# Fitting a nanobody to ThiS

How does a binder cover nonpolar side chains when charged groups lie close beside them? Burying a greasy patch is usually favorable, but taking water away from a charge is costly unless a polar partner replaces it. That is the problem posed by the thiamine biosynthesis protein ThiS from a Gammaproteobacteria bacterium, whose surface mixes both kinds of residue and ends in a glycine-rich tail.

The target sequence: MLGSSPIKIFINGDLKKFPQETNIVSVLESLNISSKHIAIEINESLVFRSYWEETHLKDGDKVEIVKAIGGG

The starting nanobody, 124 residues long: DVQLVESGGGLVQPGGSLRLSCAYSGSGVILYRADWYRQAPGKERELVAGIKYRFSSRADSTNYADSVKGRFTISRDSAKNTVYLQMNSLKPEDTAVYYCNAILIGDDEVEDYWGQGTQVTVSS

The two are predicted to dock like this:
């Protein structure tokens, strides 16, 4: 029953609120970010694409989203 | 498919310089981390230099084995999909096969890759 409070996480340095139990896929959908040609670190650790759905964010997490092509 | 191809090895006199290249293929890939290793006959493979892209700062960080600090420089050129090892003030002790190892991030998978190796021989 505890978990209704939103979590606050940093996305590329900007603080944003998300529901409890938010995973990486949900973050990308909420921010309308295409999953193609991107890579994600959480707290300075690379998160492989195959783990995105099972990786849940915690309050205070620092998420960095980087595109593979600088011009895109 | 991703391939790593090392080049730039050869025979050089002590005190000379060589620049090794590690070219990787693949459209839209991010080079996350690359390392140069070397292996002399009868010895274990050892890390020489590494470069890692830090997402938070959008800049590379580098590290070196003590035996090569100040003489070797690792760098990369993303436009050419190539990692370099500039080797200056070469010594006979630097003689080895040099291998490039890279972690590349593409559309589907993140895996480490190894090249075939390039021979560096430092001799009079």
């Amino acid at each position: 029953m505890l978990g209704s409070s939103p979590i606050k996480i940093f996305i590329n340095g900007d603080l944003k609120k998300f529901p409890q139990e938010t995973n990486i896929v949900s973050v990308l959908e909420s921010l309308n970010i295409s999953s193609k040609h991107i890579a994600i670190e959480i707290n300075e650790s690379l998160v492989f694409r195959s783990y995105w759905e099972e990786t849940h964010l915690k309050d205070g997490d620092k998420v960095e989203i980087v595109k593979a092509i600088g011009g895109g | 498919d991703v391939q790593l191809v090392e080049s730039g090895g050869g025979l050089v006199q002590p005190g000379g310089s060589l620049r090794l290249s590690c070219a990787y293929s693949g459209s839209g890939v991010i080079l996350y981390r690359a390392d140069w290793y070397r292996q002399a006959p009868g010895k274990e493979r050892e890390l020489v230099a590494g470069i890692k892209y830090r997402f938070s700062s959008r800049a590379d960080s580098t590290n070196y084995a003590d035996s090569v600090k100040g003489r070797f420089t690792i760098s990369r050129d993303s436009a050419k999909n190539t990692v370099y090892l500039q080797m200056n003030s070469l010594k006979p002790e630097d003689t080895a096969v040099y291998y490039c190892n890279a972690i590349l991030i593409g559309d589907d998978e993140v895996e480490d890759y190894w090249g075939q190796g390039t021979q560096v021989t430092v001799s009079s």

Every structure and outcome here is a model's plausible estimate, and none has been measured. Residues are numbered sequentially along each chain, without an antibody numbering scheme, and all mutations are in the binder. Each step modifies the best design so far, beginning with a nanobody that the model cannot place reliably on the target.

## Side chains across the three loops

What happens with Y32H+F55Y, which makes an aromatic residue more polar in each of CDR1 and CDR2? The pair comes out behind the starting design in the prediction. Neither version has a dependable placement, so there are no contacts to explain the difference, and both mutations are dropped.

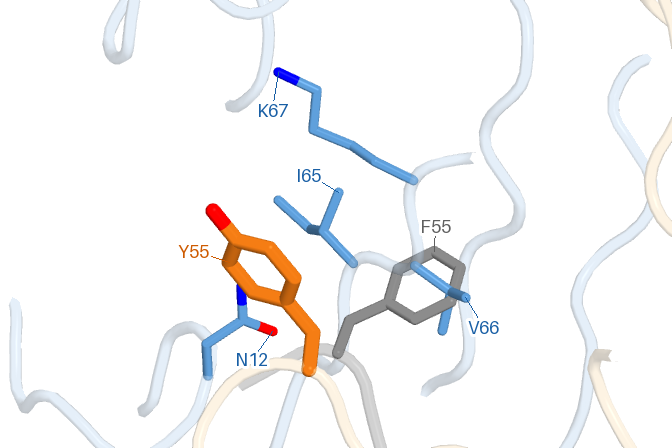
F55Y near target Asn12, Ile65, Val66 and Lys67, with the old binder laid onto the new pose, the old side chain in gray, the new one in orange and target residues in blue. Throughout, dashed lines are the polar contacts of just the one model drawn; the description keeps to bonds found in a majority of the models.

How does I105K fare, putting a positive charge in place of a branched hydrocarbon in CDR3? It comes out behind in the prediction. The nanobody's position remains uncertain, which leaves the cause unknown, and binder Ile105 stays.

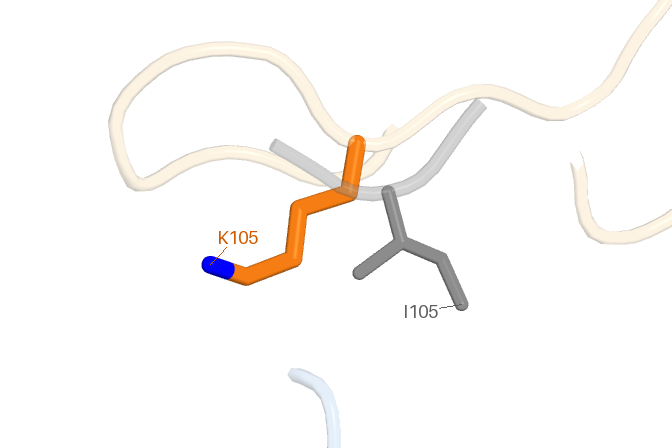
I105K with the old binder laid onto the new pose and no target residue near enough to draw.

What about Y32K+I105R, which adds positive charge to both CDR1 and CDR3? The prediction puts this pair behind the start. Again no trustworthy complex emerges, and the effects of the two mutations cannot be separated.

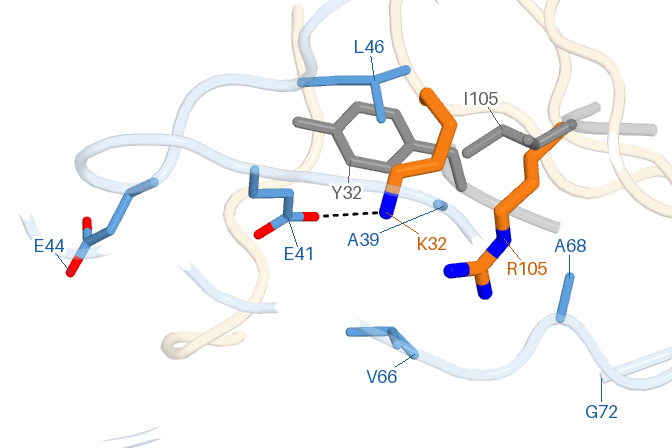
Y32K+I105R with target Ala39, Glu41, Glu44, Leu46, Val66, Ala68 and Gly72.

What does V110E do, trading a small nonpolar side chain in CDR3 for a longer, acidic one? It comes out ahead in the prediction and is carried forward. The nanobody now takes a definite position, with its Glu110 lying against target Leu46 and Phe48 and hydrogen bonding to the backbone of target Arg49. Glutamate may suit this spot because its methylene groups can rest on nonpolar neighbors while its carboxylate reaches a backbone NH, a bond that valine's side chain cannot make.

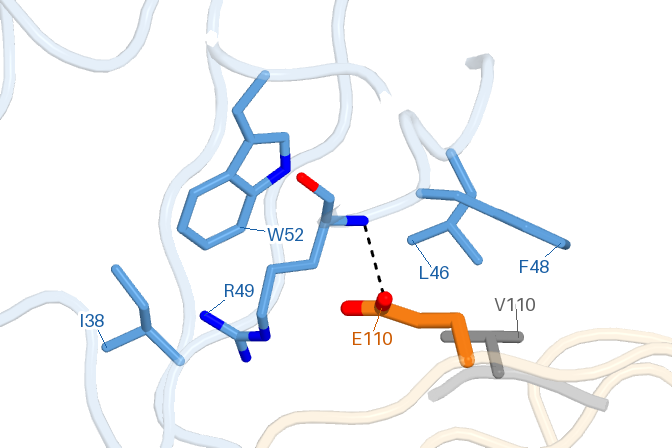
V110E beside target Ile38, Leu46, Phe48, Arg49 and Trp52.

## The target's strands and the Phe48 patch

What follows from Y53I, an aliphatic side chain in place of a CDR2 ring? The variant lands far behind the best design so far in the prediction. Binder Tyr53 only grazes target Glu41, yet with isoleucine the model no longer settles on a placement. So light a contact does not explain the loss. The tyrosine, which is kept, may help shape its own loop.

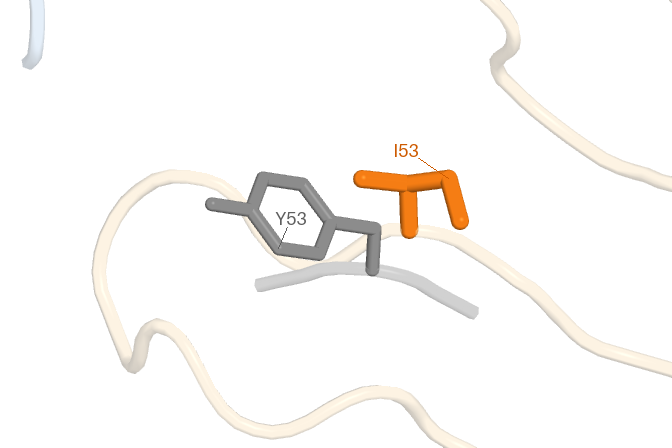
Y53I, with no target residue close enough to be shown.

How does the design respond to I103T, a smaller and more polar residue in CDR3? It comes out about level in the prediction. Binder Thr103 rests against target Phe48 just as Ile103 does. Both are β-branched, and threonine's methyl group may supply enough nonpolar surface for this contact. With no gain, the design retains isoleucine.

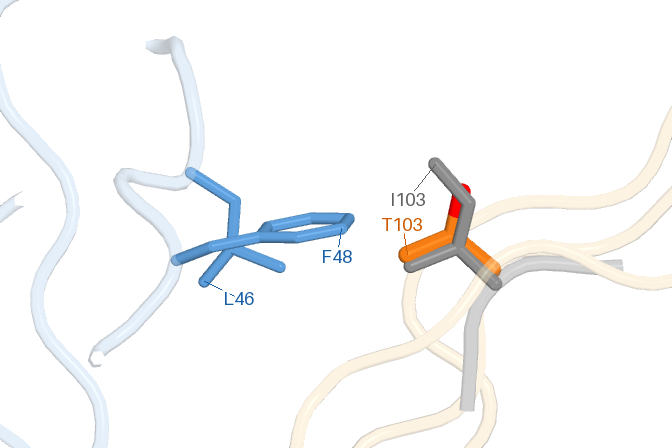
I103T next to target Leu46 and Phe48.

What is the effect of F55N, which replaces a CDR2 phenyl ring with a small amide? The prediction leaves it far behind. Binder Phe55 nestles among target Ala39, Ile40, Glu41, Leu46, Glu64 and Val66, and its backbone hydrogen bonds to Glu41. With asparagine, the complex becomes uncertain. Since asparagine could in principle make the same backbone bond, the likely loss is the ring's broad nonpolar cover over the target's strands. Phe55 stays.

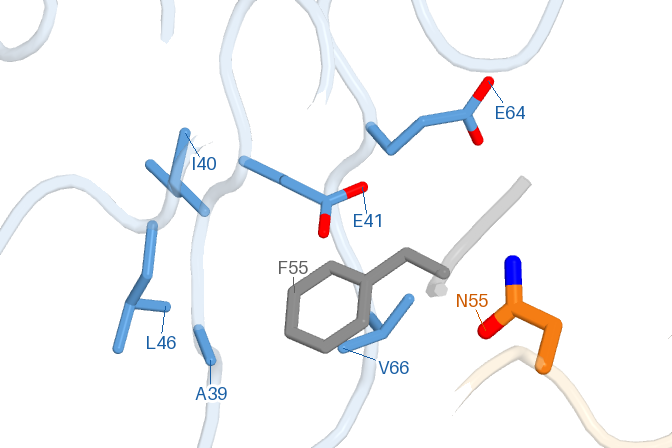
F55N laid onto the earlier design's pose, among target Ala39, Ile40, Glu41, Leu46, Glu64 and Val66.

Where does G28S+E110V land, adding a serine to CDR1 while restoring the original valine in CDR3? It comes out behind in the prediction and is discarded. Binder Gly28 had only brushed target Ile69 and Gly70, whereas Glu110 had both nonpolar contacts and the bond to the target's Arg49 backbone. The variant has no reliable placement. Losing glutamate is the likelier cause, given what V110E did alone, although serine may contribute.

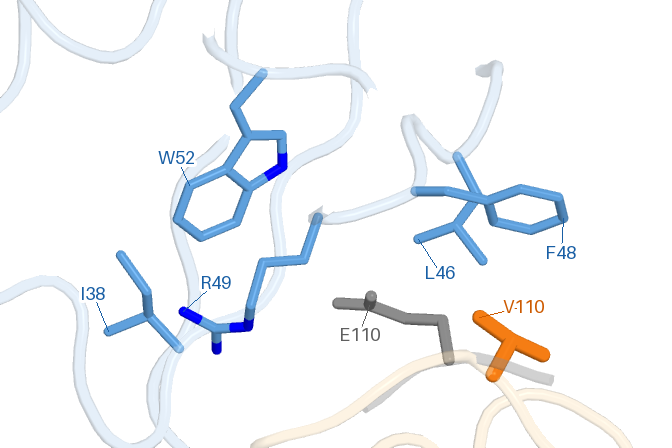
E110V with target Ile38, Leu46, Phe48, Arg49 and Trp52.

And E110I, with a larger nonpolar side chain at that CDR3 position? This one falls behind in the prediction, so glutamate remains. Isoleucine might seem a natural partner for target Leu46 and Phe48, but the model loses confidence in the complex. The position appears to need a polar tip for the target's Arg49 backbone as well as a nonpolar stem.

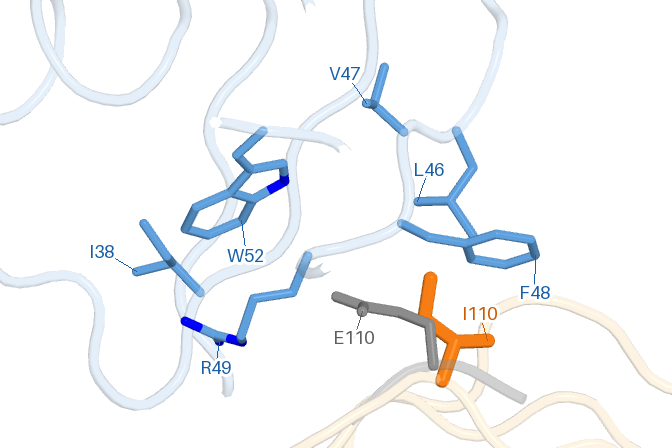
E110I near target Leu46, Val47, Phe48, Arg49 and Trp52.

## The charged residues

What comes of R54H, exchanging a long, positive CDR2 side chain for a compact, mostly neutral ring? It comes out ahead in the prediction and joins the design. Binder Arg54 formed a salt bridge with target Glu44, and His54 makes a hydrogen bond there instead. Meanwhile, binder Lys52 gains a salt bridge with target Glu41. The shorter histidine may let the loop sit so that both acids have partners, which shows why a mutation must be judged along with its neighbors.

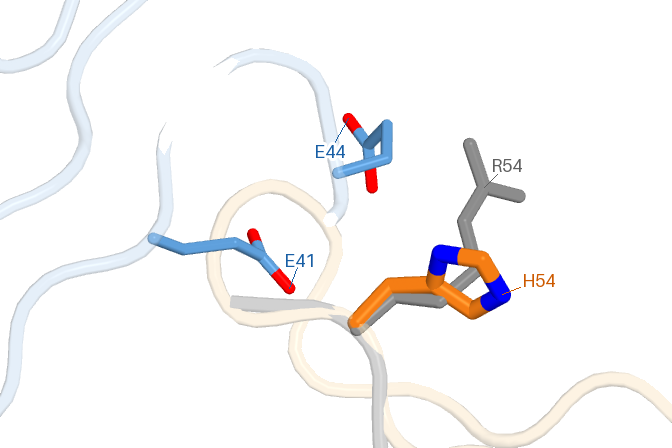
R54H with target Glu41 and Glu44.

How does E110D compare, keeping the charge but removing one methylene group? It comes out far behind in the prediction. In the best design so far, binder Glu110 lies against target Leu46, Phe48 and Arg49, and now forms a salt bridge with Arg49 in addition to bonding to its backbone. Aspartate yields no dependable complex and is dropped. Together with valine and isoleucine, it suggests that this position needs both the carboxylate and the reach to deliver it.

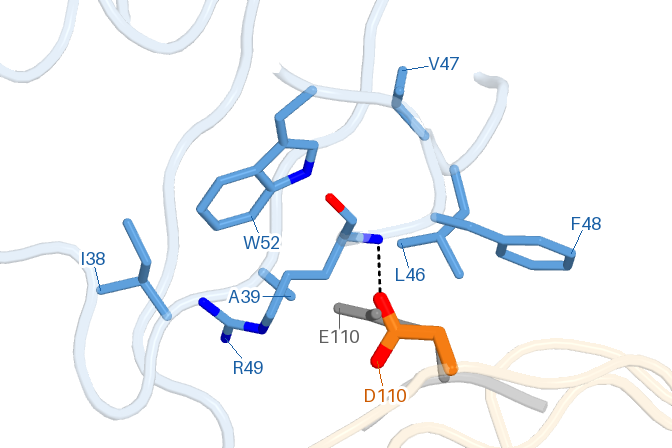
E110D beside target Ile38, Leu46, Phe48, Arg49 and Trp52.

What does a charge reversal in CDR2, K52E, bring? The prediction places it far behind. Binder Lys52 pairs with target Glu41 and donates a hydrogen bond to the backbone of target Glu44. Glutamate can do neither, and the nanobody's placement becomes doubtful. A negative charge facing these acids is probably repelled as well, so lysine is retained.

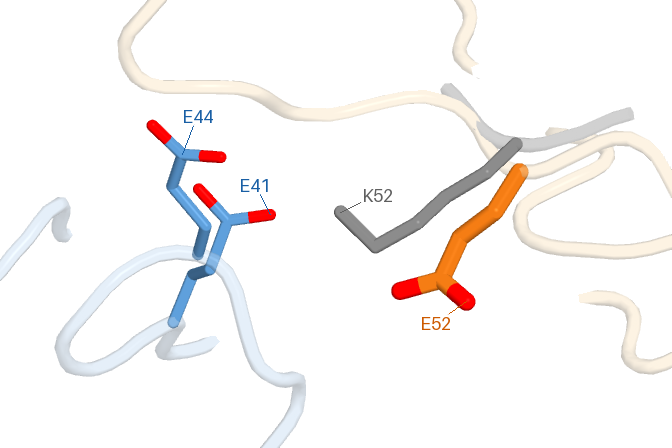
K52E with target Glu41 and Glu44.

## CDR1 and the flanks of CDR3

What happens when G28I+V29F adds nonpolar bulk at adjacent CDR1 positions? The pair comes out ahead in the prediction, and both mutations are kept. Binder Gly28 had skimmed target Gly70 and Gly71, while Ile28 makes no lasting contact. Binder Val29 had no consistent partner, but Phe29 lies against target Ala68, Ile69 and Gly70, and binder Ile30 gives up its contact with Ala68. A ring spreading over the target's tail is a plausible source of the gain, though Ile28 could also help by restricting the loop, and neither mutation is tested alone.

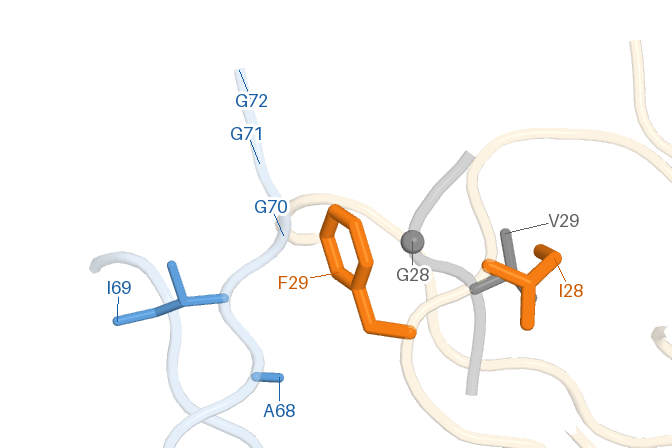
G28I+V29F with the target's tail, from Ala68 to Gly72.

How about L104A+D112L, which trims one CDR3 side chain and removes the charge from another? The prediction puts this design ahead, and both mutations carry forward. Binder residue 104 has no regular target contact as either leucine or alanine, and residue 112 only grazes target Phe48 in both forms. Binder Phe29 even loses its contact with target Gly70. These contacts do not account for the gain, which might arise from the shape of CDR3 and cannot be assigned to either mutation.

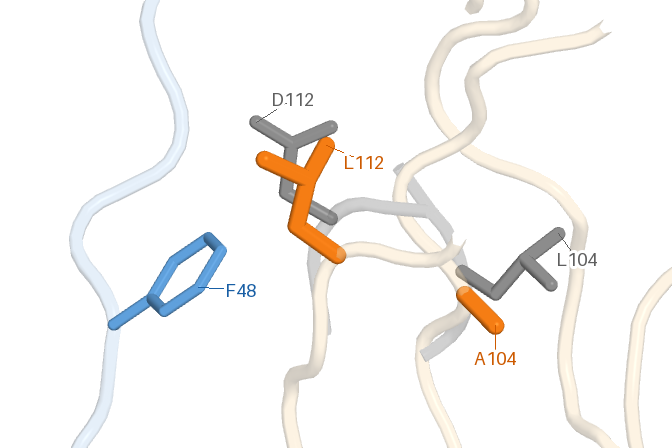
L104A+D112L with target Phe48.

## CDR2 and the target's strands

What results from H54R+F55R, placing two arginines side by side in CDR2? The pair comes out far behind in the prediction and is not kept. Binder His54 had bonded to target Glu44, and Phe55 had covered the patch around target Ala39, Leu46 and Val66. With the arginines, no reliable placement survives. Arg54 was compatible with a well-defined complex earlier, so suspicion falls mainly on losing the ring, for which nearby acids apparently offer no compensation.

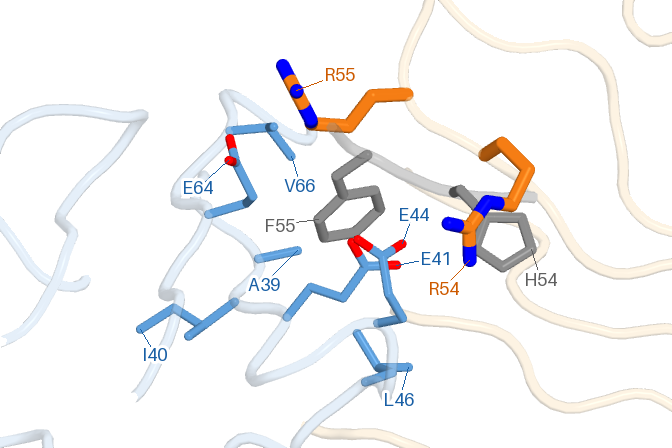
H54R+F55R laid onto the earlier design's pose, with target Ala39, Glu41, Glu44, Leu46, Glu64 and Val66.

And how does F55K+E110M do, with a flexible, positive side chain in CDR2 and an uncharged one in CDR3? It comes out far behind in the prediction, and the model cannot place it with confidence. Lysine lacks the flat face that binder Phe55 lays on the target's strands. Methionine has length but lacks the carboxylate that binder Glu110 offers target Arg49. Either loss could be responsible, and both mutations are discarded.

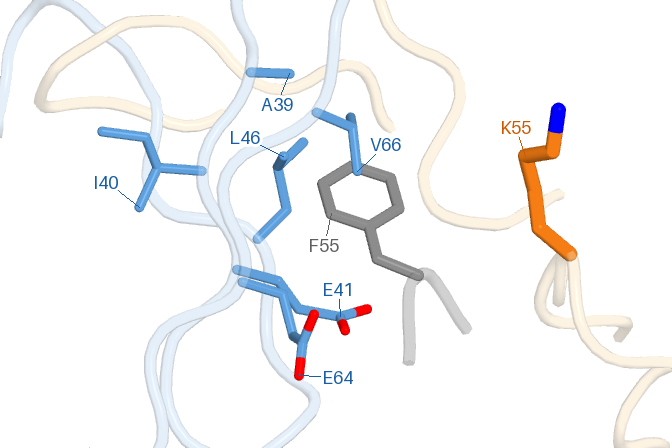
F55K laid onto the earlier design's pose, among target Ala39, Ile40, Glu41, Leu46, Glu64 and Val66.

## The whole interface

The best design overall carries G28I+V29F+R54H+L104A+V110E+D112L. It comes out far ahead of the start in the prediction, with a confidently modelled interface.

Its sequence: DVQLVESGGGLVQPGGSLRLSCAYSGSIFILYRADWYRQAPGKERELVAGIKYHFSSRADSTNYADSVKGRFTISRDSAKNTVYLQMNSLKPEDTAVYYCNAIAIGDDEEELYWGQGTQVTVSS

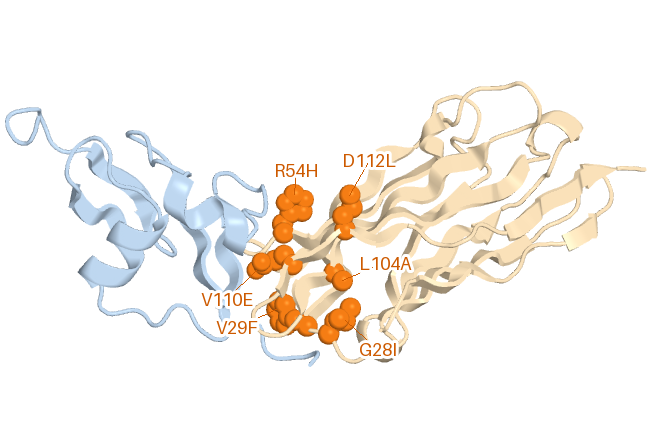
The whole final complex, with the target in pale blue, the binder in pale orange and side chains that differ from the start as orange spheres.

On the target's strands, the predictions favor a large nonpolar ring, binder Phe55, over the patch around target Ala39, Leu46 and Val66. Binder Ile105 also covers Ala39 and Leu46. Beside this patch, target Glu41 and Glu44 are best served by hydrogen bond donors, with a positive Lys52 and a compact His54 supported by binder Tyr32 and Ser56.

At target Phe48 and Arg49, the favored partner is glutamate at binder position 110, combining reach with a negative charge. Binder Asp108 also pairs with Arg49, while position 103 accepts isoleucine or threonine against Phe48. Along the target's tail, binder Phe29 rests on Ala68, and Ser27 and Asp107 make backbone hydrogen bonds with target Gly71 and Gly70, respectively, although none of these residues is tested on its own.

The predictions argue against a negative charge at binder position 52, a small polar or charged residue at 55, and a shorter or purely nonpolar side chain at 110. They also favor keeping Tyr53, however little of the target it touches.